Nanobody design against the molybdopterin synthase sulfur carrier subunit

The binder covers a mostly helical surface, with a stretch of adjoining loop, on the molybdopterin synthase sulfur carrier subunit from Basidiomycota. This surface has a mix of aliphatic, polar and charged side chains. The binder is a nanobody (VHH) of 115 residues. All structures and binding effects here are computed predictions, and experiments might show otherwise.

Target sequence: MSNGTPSVRVLYFASARTTIGHSSETISLPTTPFPLASLITLIANKYSSRGAEAVLRTCRWSVDNTLIEIDELIEWTLHGREEVAAIPPVSGG

Starting binder sequence: QLQLVESGGGLVQAGGSMRLSCAASRNIRNLVVGWHRQAPGKQRELVAKIYWDITYYADSVKGRFTISRDNTKNTVYLQMNSLKVEDTAVYYCAAPDANIGEDYWGQGTQVTVSS

Predicted complex (target, then binder):
Amino acid sequence: MSNGTPSVRVLYFASARTTIGHSSETISLPTTPFPLASLITLIANKYSSRGAEAVLRTCRWSVDNTLIEIDELIEWTLHGREEVAAIPPVSGG
Amino acid sequence: QLQLVESGGGLVQAGGSMRLSCAASRNIRNLVVGWHRQAPGKQRELVAKIYWDITYYADSVKGRFTISRDNTKNTVYLQMNSLKVEDTAVYYCAAPDANIGEDYWGQGTQVTVSS
Repeated sequence: MSNGTPSVRVLYFASARTTIGHSSETISLPTTPFPLASLITLIANKYSSRGAEAVLRTCRWSVDNTLIEIDELIEWTLHGREEVAAIPPVSGG
Repeated sequence: QLQLVESGGGLVQAGGSMRLSCAASRNIRNLVVGWHRQAPGKQRELVAKIYWDITYYADSVKGRFTISRDNTKNTVYLQMNSLKVEDTAVYYCAAPDANIGEDYWGQGTQVTVSS
């Protein structure tokens, strides 16, 4: 697609990587600003046959190496060019 | 296409309670669902949001309103306690279409708080 389409790079760690089947991908944003929660929904839907919703629900999320607090997640927006990481719990969550 | 239908509005005395319902035509468990309100002559404002178990409330309603969901019924609720005349508004629920970034909106339900 054209360079004018905003997108983010998503990194999947640990059980998120295992469930989804790869370590990263680029996702085009349908609009900007775009809610982080909507991005998570897109990912859960894309990998629904792999059961991604369950693992993604357990994740913490970071945007450009800033860990998003749980109460900030619902309001966080993306503008394109961010690096978003799905970080499952270490203890087997 | 997602359809949202609000219900539960009506007339209530100040200090009273009321529960609004937002029924969805399909599964909304992974969507941010929000309640908004619009008083006559004012801009629509966010009241509360819910995403999974995470909730957000506007300062004007904190401690008085509670948003909740029942995923088995595809329904989101707004429990409104200690109602004030300034809570009078049409209340709308909204949820995003994550695939296109547009929001779906219900038709709204009127809440009128009398003194």

Residues are numbered sequentially along each chain, not by an antibody scheme. Each variant is made from the best design so far, called the reference, and is compared with it.

Variant 1. With L31D in place, the binder is predicted to outperform the starting design. The starting design has no reliable placement on the target, whereas the mutant has one, with D31 in CDR1 just grazing target T41. So light a contact does not explain the gain. L31D is carried into the reference.

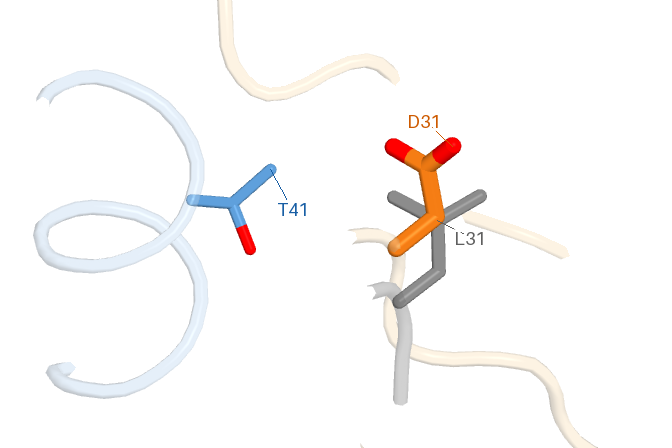
Binder mutation L31D beside target T41, with the old side chain in gray, the new one in orange and the target residue in blue. These views use one predicted model apiece and draw its polar contacts as dashes; the text follows the consensus of the predictions, so the two can differ.

Variant 2. The paired R29I and Y56F changes hurt predicted binding severely. In the reference, R29 in CDR1 lies against target E53 and forms a salt bridge with it, while Y56 in CDR2 rests on target E75. The mutant cannot be placed with confidence. Isoleucine cannot keep the charge pair, which may contribute, but the effects of the two mutations cannot be separated here. Neither is kept.

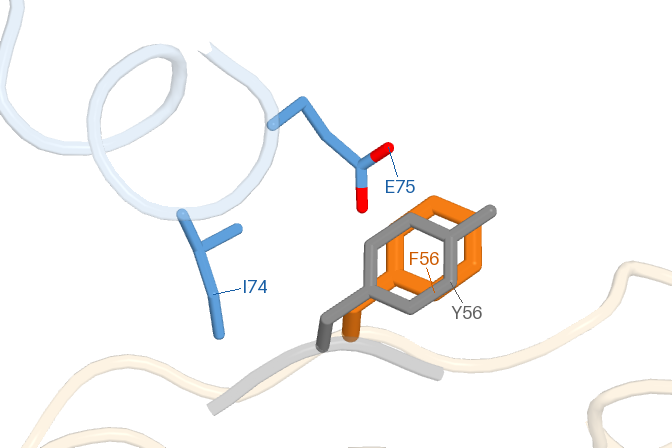
Binder mutation Y56F with target I74 and E75.

Variant 3. In mutant N99E, predicted target binding is preserved. This CDR3 position lies against target L42 as either asparagine or glutamate, and the added negative charge finds no partner. The reference keeps N99.

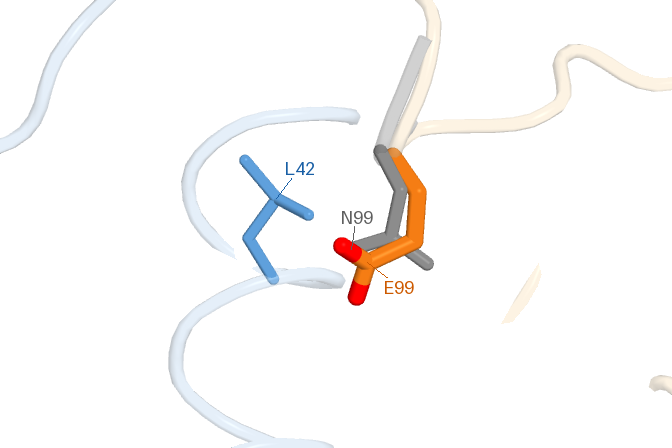
Binder mutation N99E next to target L42.

Variant 4. For mutation N30K, the prediction is greatly weakened binding relative to the reference. N30 in CDR1 makes a backbone hydrogen bond with target T41, sits against target A44 and E53, and hydrogen bonds to target N45. With lysine, the binder has no dependable pose. A long, charged side chain probably fits poorly where the compact amide sits, even with an acidic target residue nearby. N30 stays.

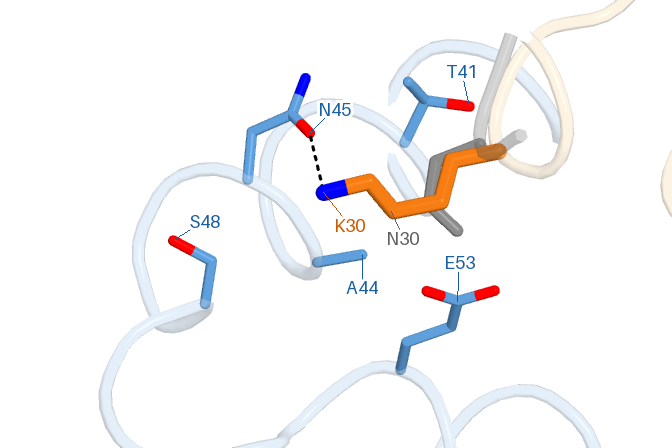
Binder mutation N30K among target T41, A44, N45, S48 and E53.

Variant 5. With N30F in place, the binder is predicted to underperform the reference by a wide margin. The contacts of asparagine with target T41, A44, N45 and E53 give way to an uncertain placement. A phenyl ring cannot replace the hydrogen bond to target N45, and it may also be too bulky for this spot. The mutation is dropped.

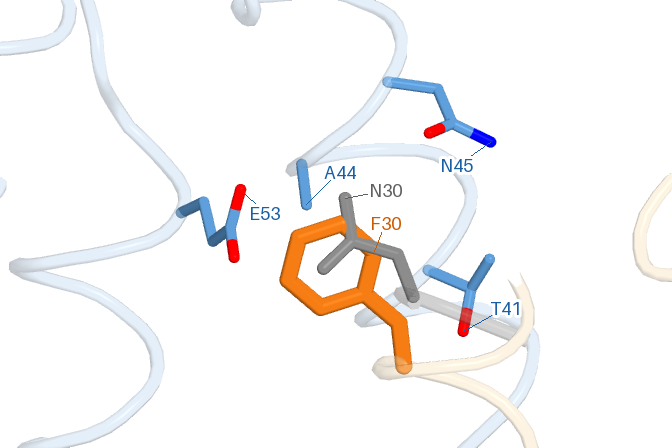
Binder mutation N30F with target T41, A44, N45 and E53.

Variant 6. The V32I change is neutral for predicted binding. V32 in CDR1 only brushes target A37, and isoleucine, one carbon larger, makes fuller contact with it. The closer packing brings no evident benefit, so the reference keeps valine.

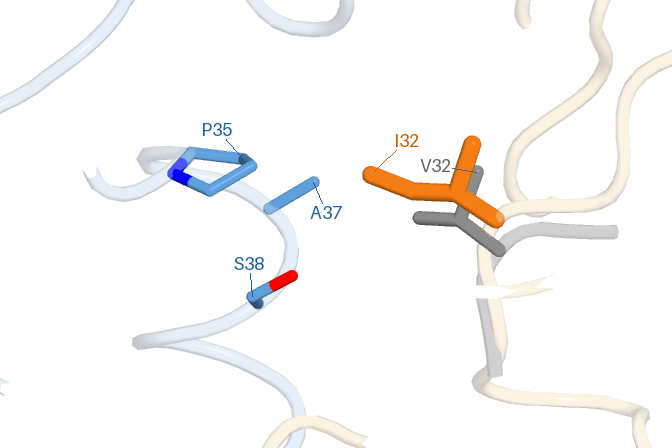
Binder mutation V32I near target P35, A37 and S38.

Variant 7. In the double mutant A98R and I100K, predicted target binding is diminished. In the reference CDR3, A98 nestles against target S38, T41 and L42, and I100 lightly touches target P30 and T31. With two long, positive side chains there, the binder has no reliable pose. Arginine may crowd the space that the alanine methyl occupies, although neither mutation is tested alone. Both are dropped.

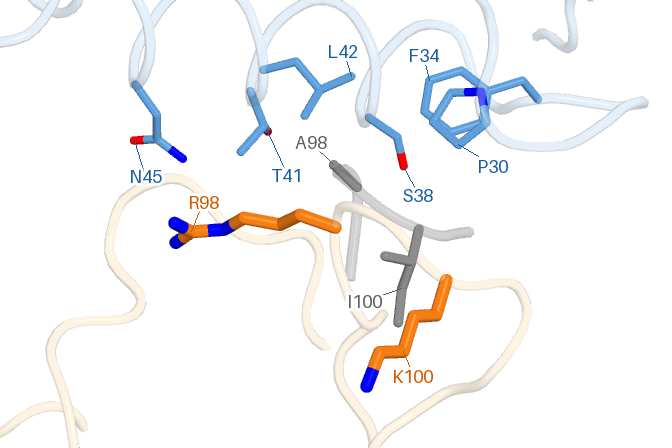
Binder mutations A98R and I100K with target P30, F34, S38, T41, L42 and N45.

Variant 8. For mutation Y51F, the prediction is greatly improved binding relative to the reference. Y51 in CDR2 packs against target A37, I40, L73 and I74, and hydrogen bonds to the backbone of A37 and T41 and to the T41 side chain. Phenylalanine keeps the packing and gives up those bonds. Elsewhere, binder R29 stops packing against target E53. A plausible reading is that burying a hydroxyl in this nonpolar patch costs more than its hydrogen bonds repay. Y51F joins the reference.

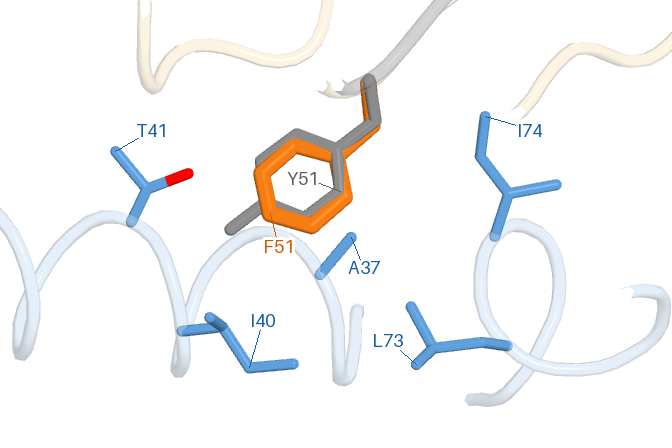
Binder mutation Y51F among target A37, I40, T41, L73 and I74.

Variant 9. With N99E in place, the binder is predicted to match the reference, which now carries F51. Asparagine skims target P30 and L42, while glutamate settles more fully on L42 alone. This small shift in CDR3 appears to count for little, and it is not adopted.

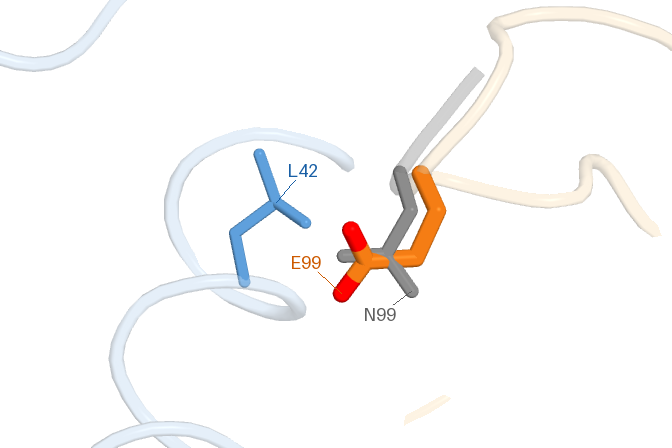
Binder mutation N99E beside target L42.

Variant 10. The W52L change sharply hurts predicted binding. W52 in CDR2 spans target I40, E53, L56 and R57, and leucine reaches only R57. Hydrophobic character alone seems insufficient: the broad indole ring is probably needed to cover the target's I40 and L56 as well. W52 stays.

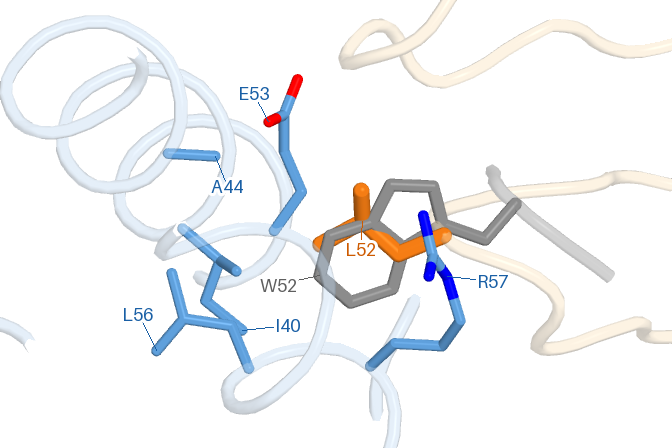
Binder mutation W52L with target I40, A44, E53, L56 and R57.

Variant 11. In the double mutant V32A and Y56K, predicted target binding is enhanced. In CDR1, V32 rests against target A37 in the current reference, and alanine retreats to a glancing contact. In CDR2, lysine lies against target I74 and E75 just as tyrosine does. A positive charge may suit the neighborhood of the acidic E75, but no salt bridge appears in this structure, and the gain cannot be assigned to either mutation. Both enter the reference.

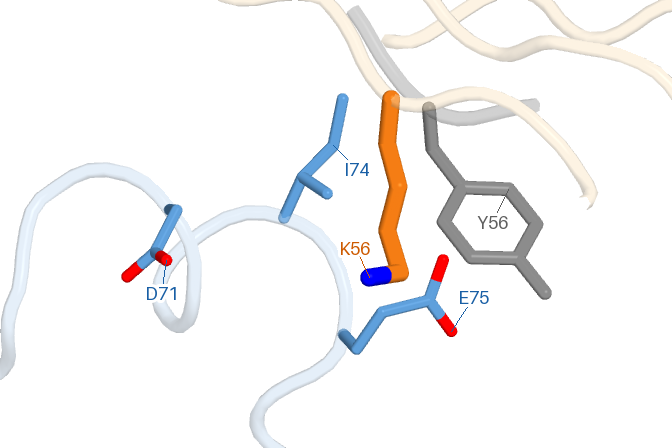
Binder mutation Y56K near target D71, I74 and E75.

Variant 12. For mutation N99E on this updated reference, predicted binding is essentially unchanged. Glutamate again trades faint contacts with target P30 and L42 for firmer packing on L42, and binder I54 picks up a contact with target L73. The added packing gives no clear advantage, and N99 is retained.

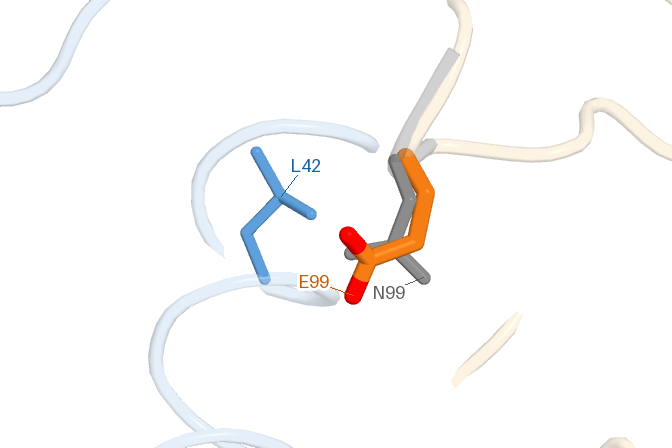
Binder mutation N99E and target L42.

Variant 13. With N99Y in place, the binder is expected to perform about as well as the reference. Where asparagine only grazes target P30 and L42, tyrosine lies against L42 and adds a hydrogen bond to target N45. Binder I54 also gains contact with target L73. Amide, acid and aromatic side chains fare alike at position 99, which suggests a tolerant edge of the interface. The reference is unchanged.

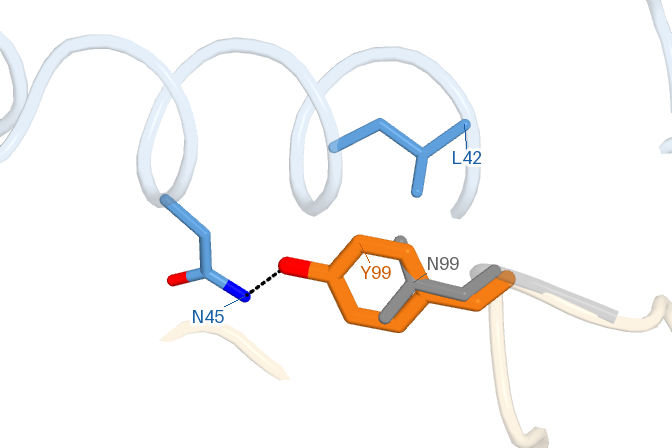
Binder mutation N99Y with target L42 and N45.

Variant 14. The N30M change hurts predicted binding. Methionine keeps the backbone hydrogen bond with target T41 and the packing against target A44 and E53, but loses the hydrogen bond to target N45. A new contact between binder I54 and target L73 does not make up the difference. Together with the lysine and phenylalanine results, this points to a need for a compact side chain that can bond to N45. N30 stays.

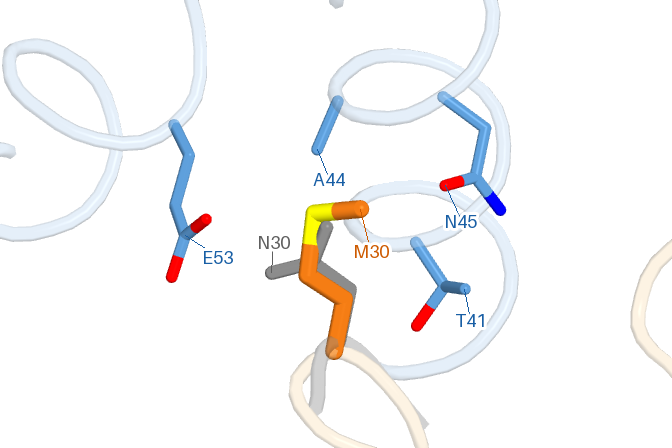
Binder mutation N30M among target T41, A44, N45 and E53.

Variant 15. In mutant I54L, modelled target binding is preserved. Isoleucine at this CDR2 position touches target I70, and leucine touches target L73 instead. One aliphatic contact replaces another of apparently similar worth, and the reference keeps I54.

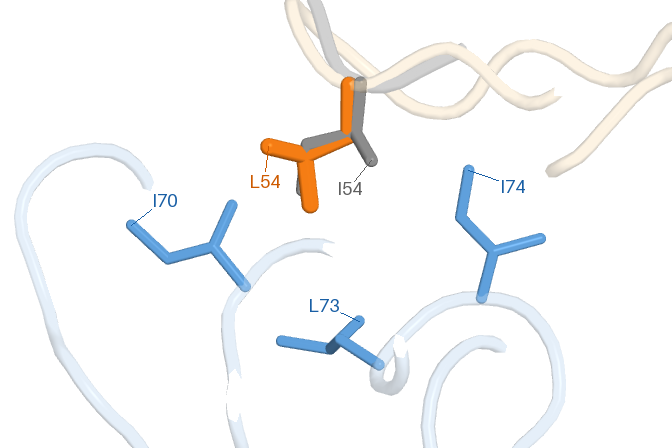
Binder mutation I54L near target I70, L73 and I74.

Variant 16. For mutation F51P, computed binding is far weaker than that of the reference. F51 covers target A37, I40, L73 and I74, whereas the proline mutant has no trustworthy placement. Proline removes the aromatic ring and restricts the backbone, so it may both vacate the nonpolar patch and distort CDR2. It is not kept.

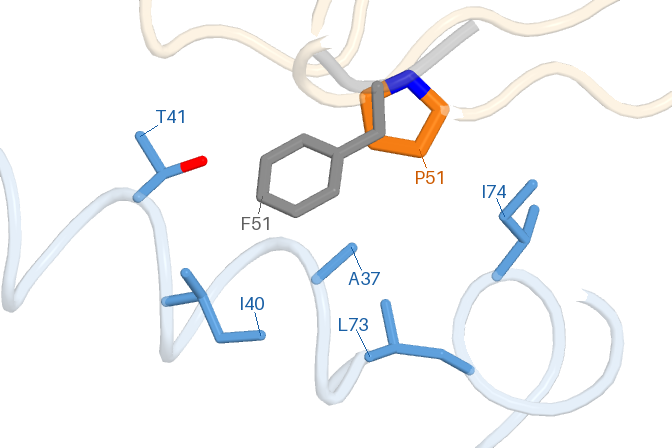
Binder mutation F51P with target A37, I40, T41, L73 and I74.

Variant 17. With F51Y in place, the binder is predicted to fall far short of the reference. The restored tyrosine hydrogen bonds to the backbone of target A37 and still contacts A37, L73 and I74, but no longer I40. Binder N30 loses its contacts with target A44 and N45, binder W52 loses target E53, and binder R69 comes close to the like-charged target R57. This reversal agrees with variant 8, and suggests that accommodating the hydroxyl unsettles the wider interface. F51 stays.

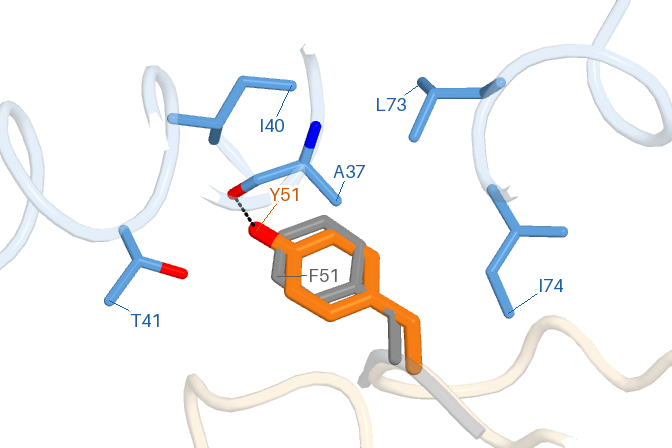
Binder mutation F51Y among target A37, I40, T41, L73 and I74.

Variant 18. The W52D change hurts predicted binding badly. Of the tryptophan's contacts with target I40, E53, L56 and R57, aspartate keeps only R57. The neighboring binder D53 also loses its salt bridge to target R57, although binder N30 gains a hydrogen bond to target E53. As with leucine, the likely cause is the loss of the large ring's coverage. The mutation is dropped.

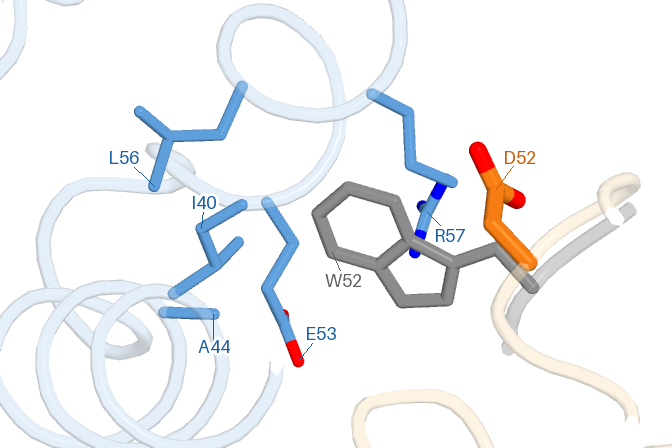
Binder mutation W52D with target I40, A44, E53, L56 and R57.

Variant 19. In the double mutant R29Y and D53A, predicted target binding is greatly diminished. The reference has salt bridges from binder R29 to target E53 and from binder D53 to target R57. Tyrosine lies against both of those target residues but carries no charge, and alanine makes no lasting contact. Binder N30 loses its hydrogen bond to target N45 and binder W52 loses target E53, while binder K56 gains a salt bridge to target E75. The missing charge pairs probably matter, though the share of each mutation is unknown. Neither is kept.

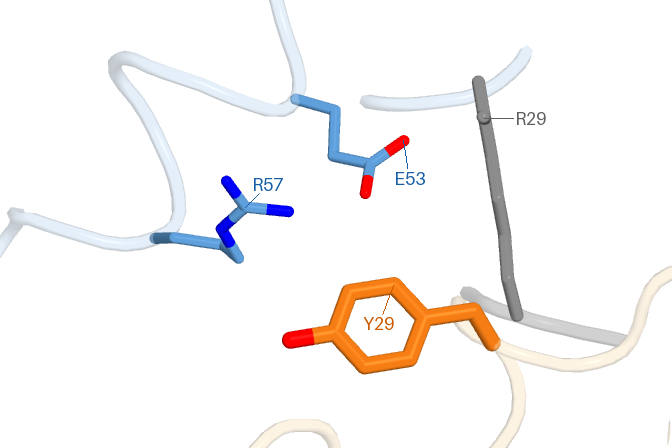
Binder mutation R29Y beside target E53 and R57.

The best design overall is variant 11, which carries L31D, V32A, Y51F and Y56K. It is predicted to bind far better than the starting design, and its interface is modelled with confidence.

Final binder sequence: QLQLVESGGGLVQAGGSMRLSCAASRNIRNDAVGWHRQAPGKQRELVAKIFWDITKYADSVKGRFTISRDNTKNTVYLQMNSLKVEDTAVYYCAAPDANIGEDYWGQGTQVTVSS

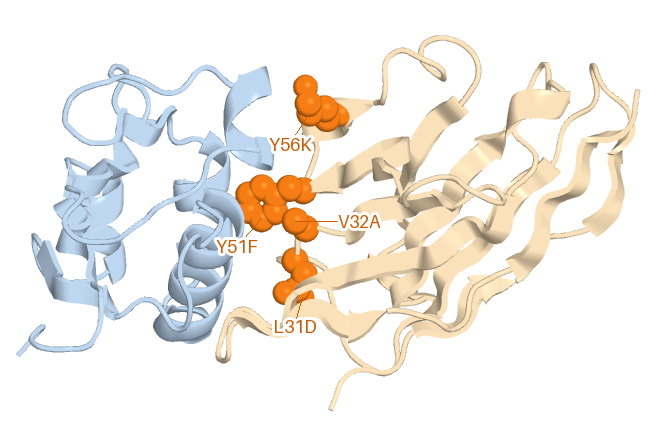
The whole final complex, with the target in pale blue, the binder in pale orange and the side chains that differ from the start as orange spheres.

Against this target, the predictions favor an interface built around two aromatic residues in CDR2. Binder position 51 does best with phenylalanine, a ring without a hydroxyl, on the nonpolar patch of target A37, I40, L73 and I74. Position 52 does best with tryptophan, which is broad enough to span target I40, E53, L56 and R57. In CDR1, position 30 favors asparagine, whose small amide hydrogen bonds to target N45.

Around that core, the predictions favor complementary charges, with binder R29 facing target E53 and binder D53 facing target R57. They also favor the small binder A98 against target S38, T41 and L42, and the combination of binder A32 and K56. The support for each of these comes from paired mutations, so their individual weights are uncertain. Aspartate is preferred to leucine at binder position 31, for reasons the contacts do not reveal.

The binder changes predicted to be harmful are tyrosine or proline at 51, leucine or aspartate at 52, and lysine, phenylalanine or methionine at 30, along with the pairs that remove salt bridges or put long, positive side chains at 98 and 100. Position 99 tolerates varied side chains and position 54 accepts leucine, with no predicted gain. An extra hydrogen bond or closer contact does not by itself improve predicted binding on this surface.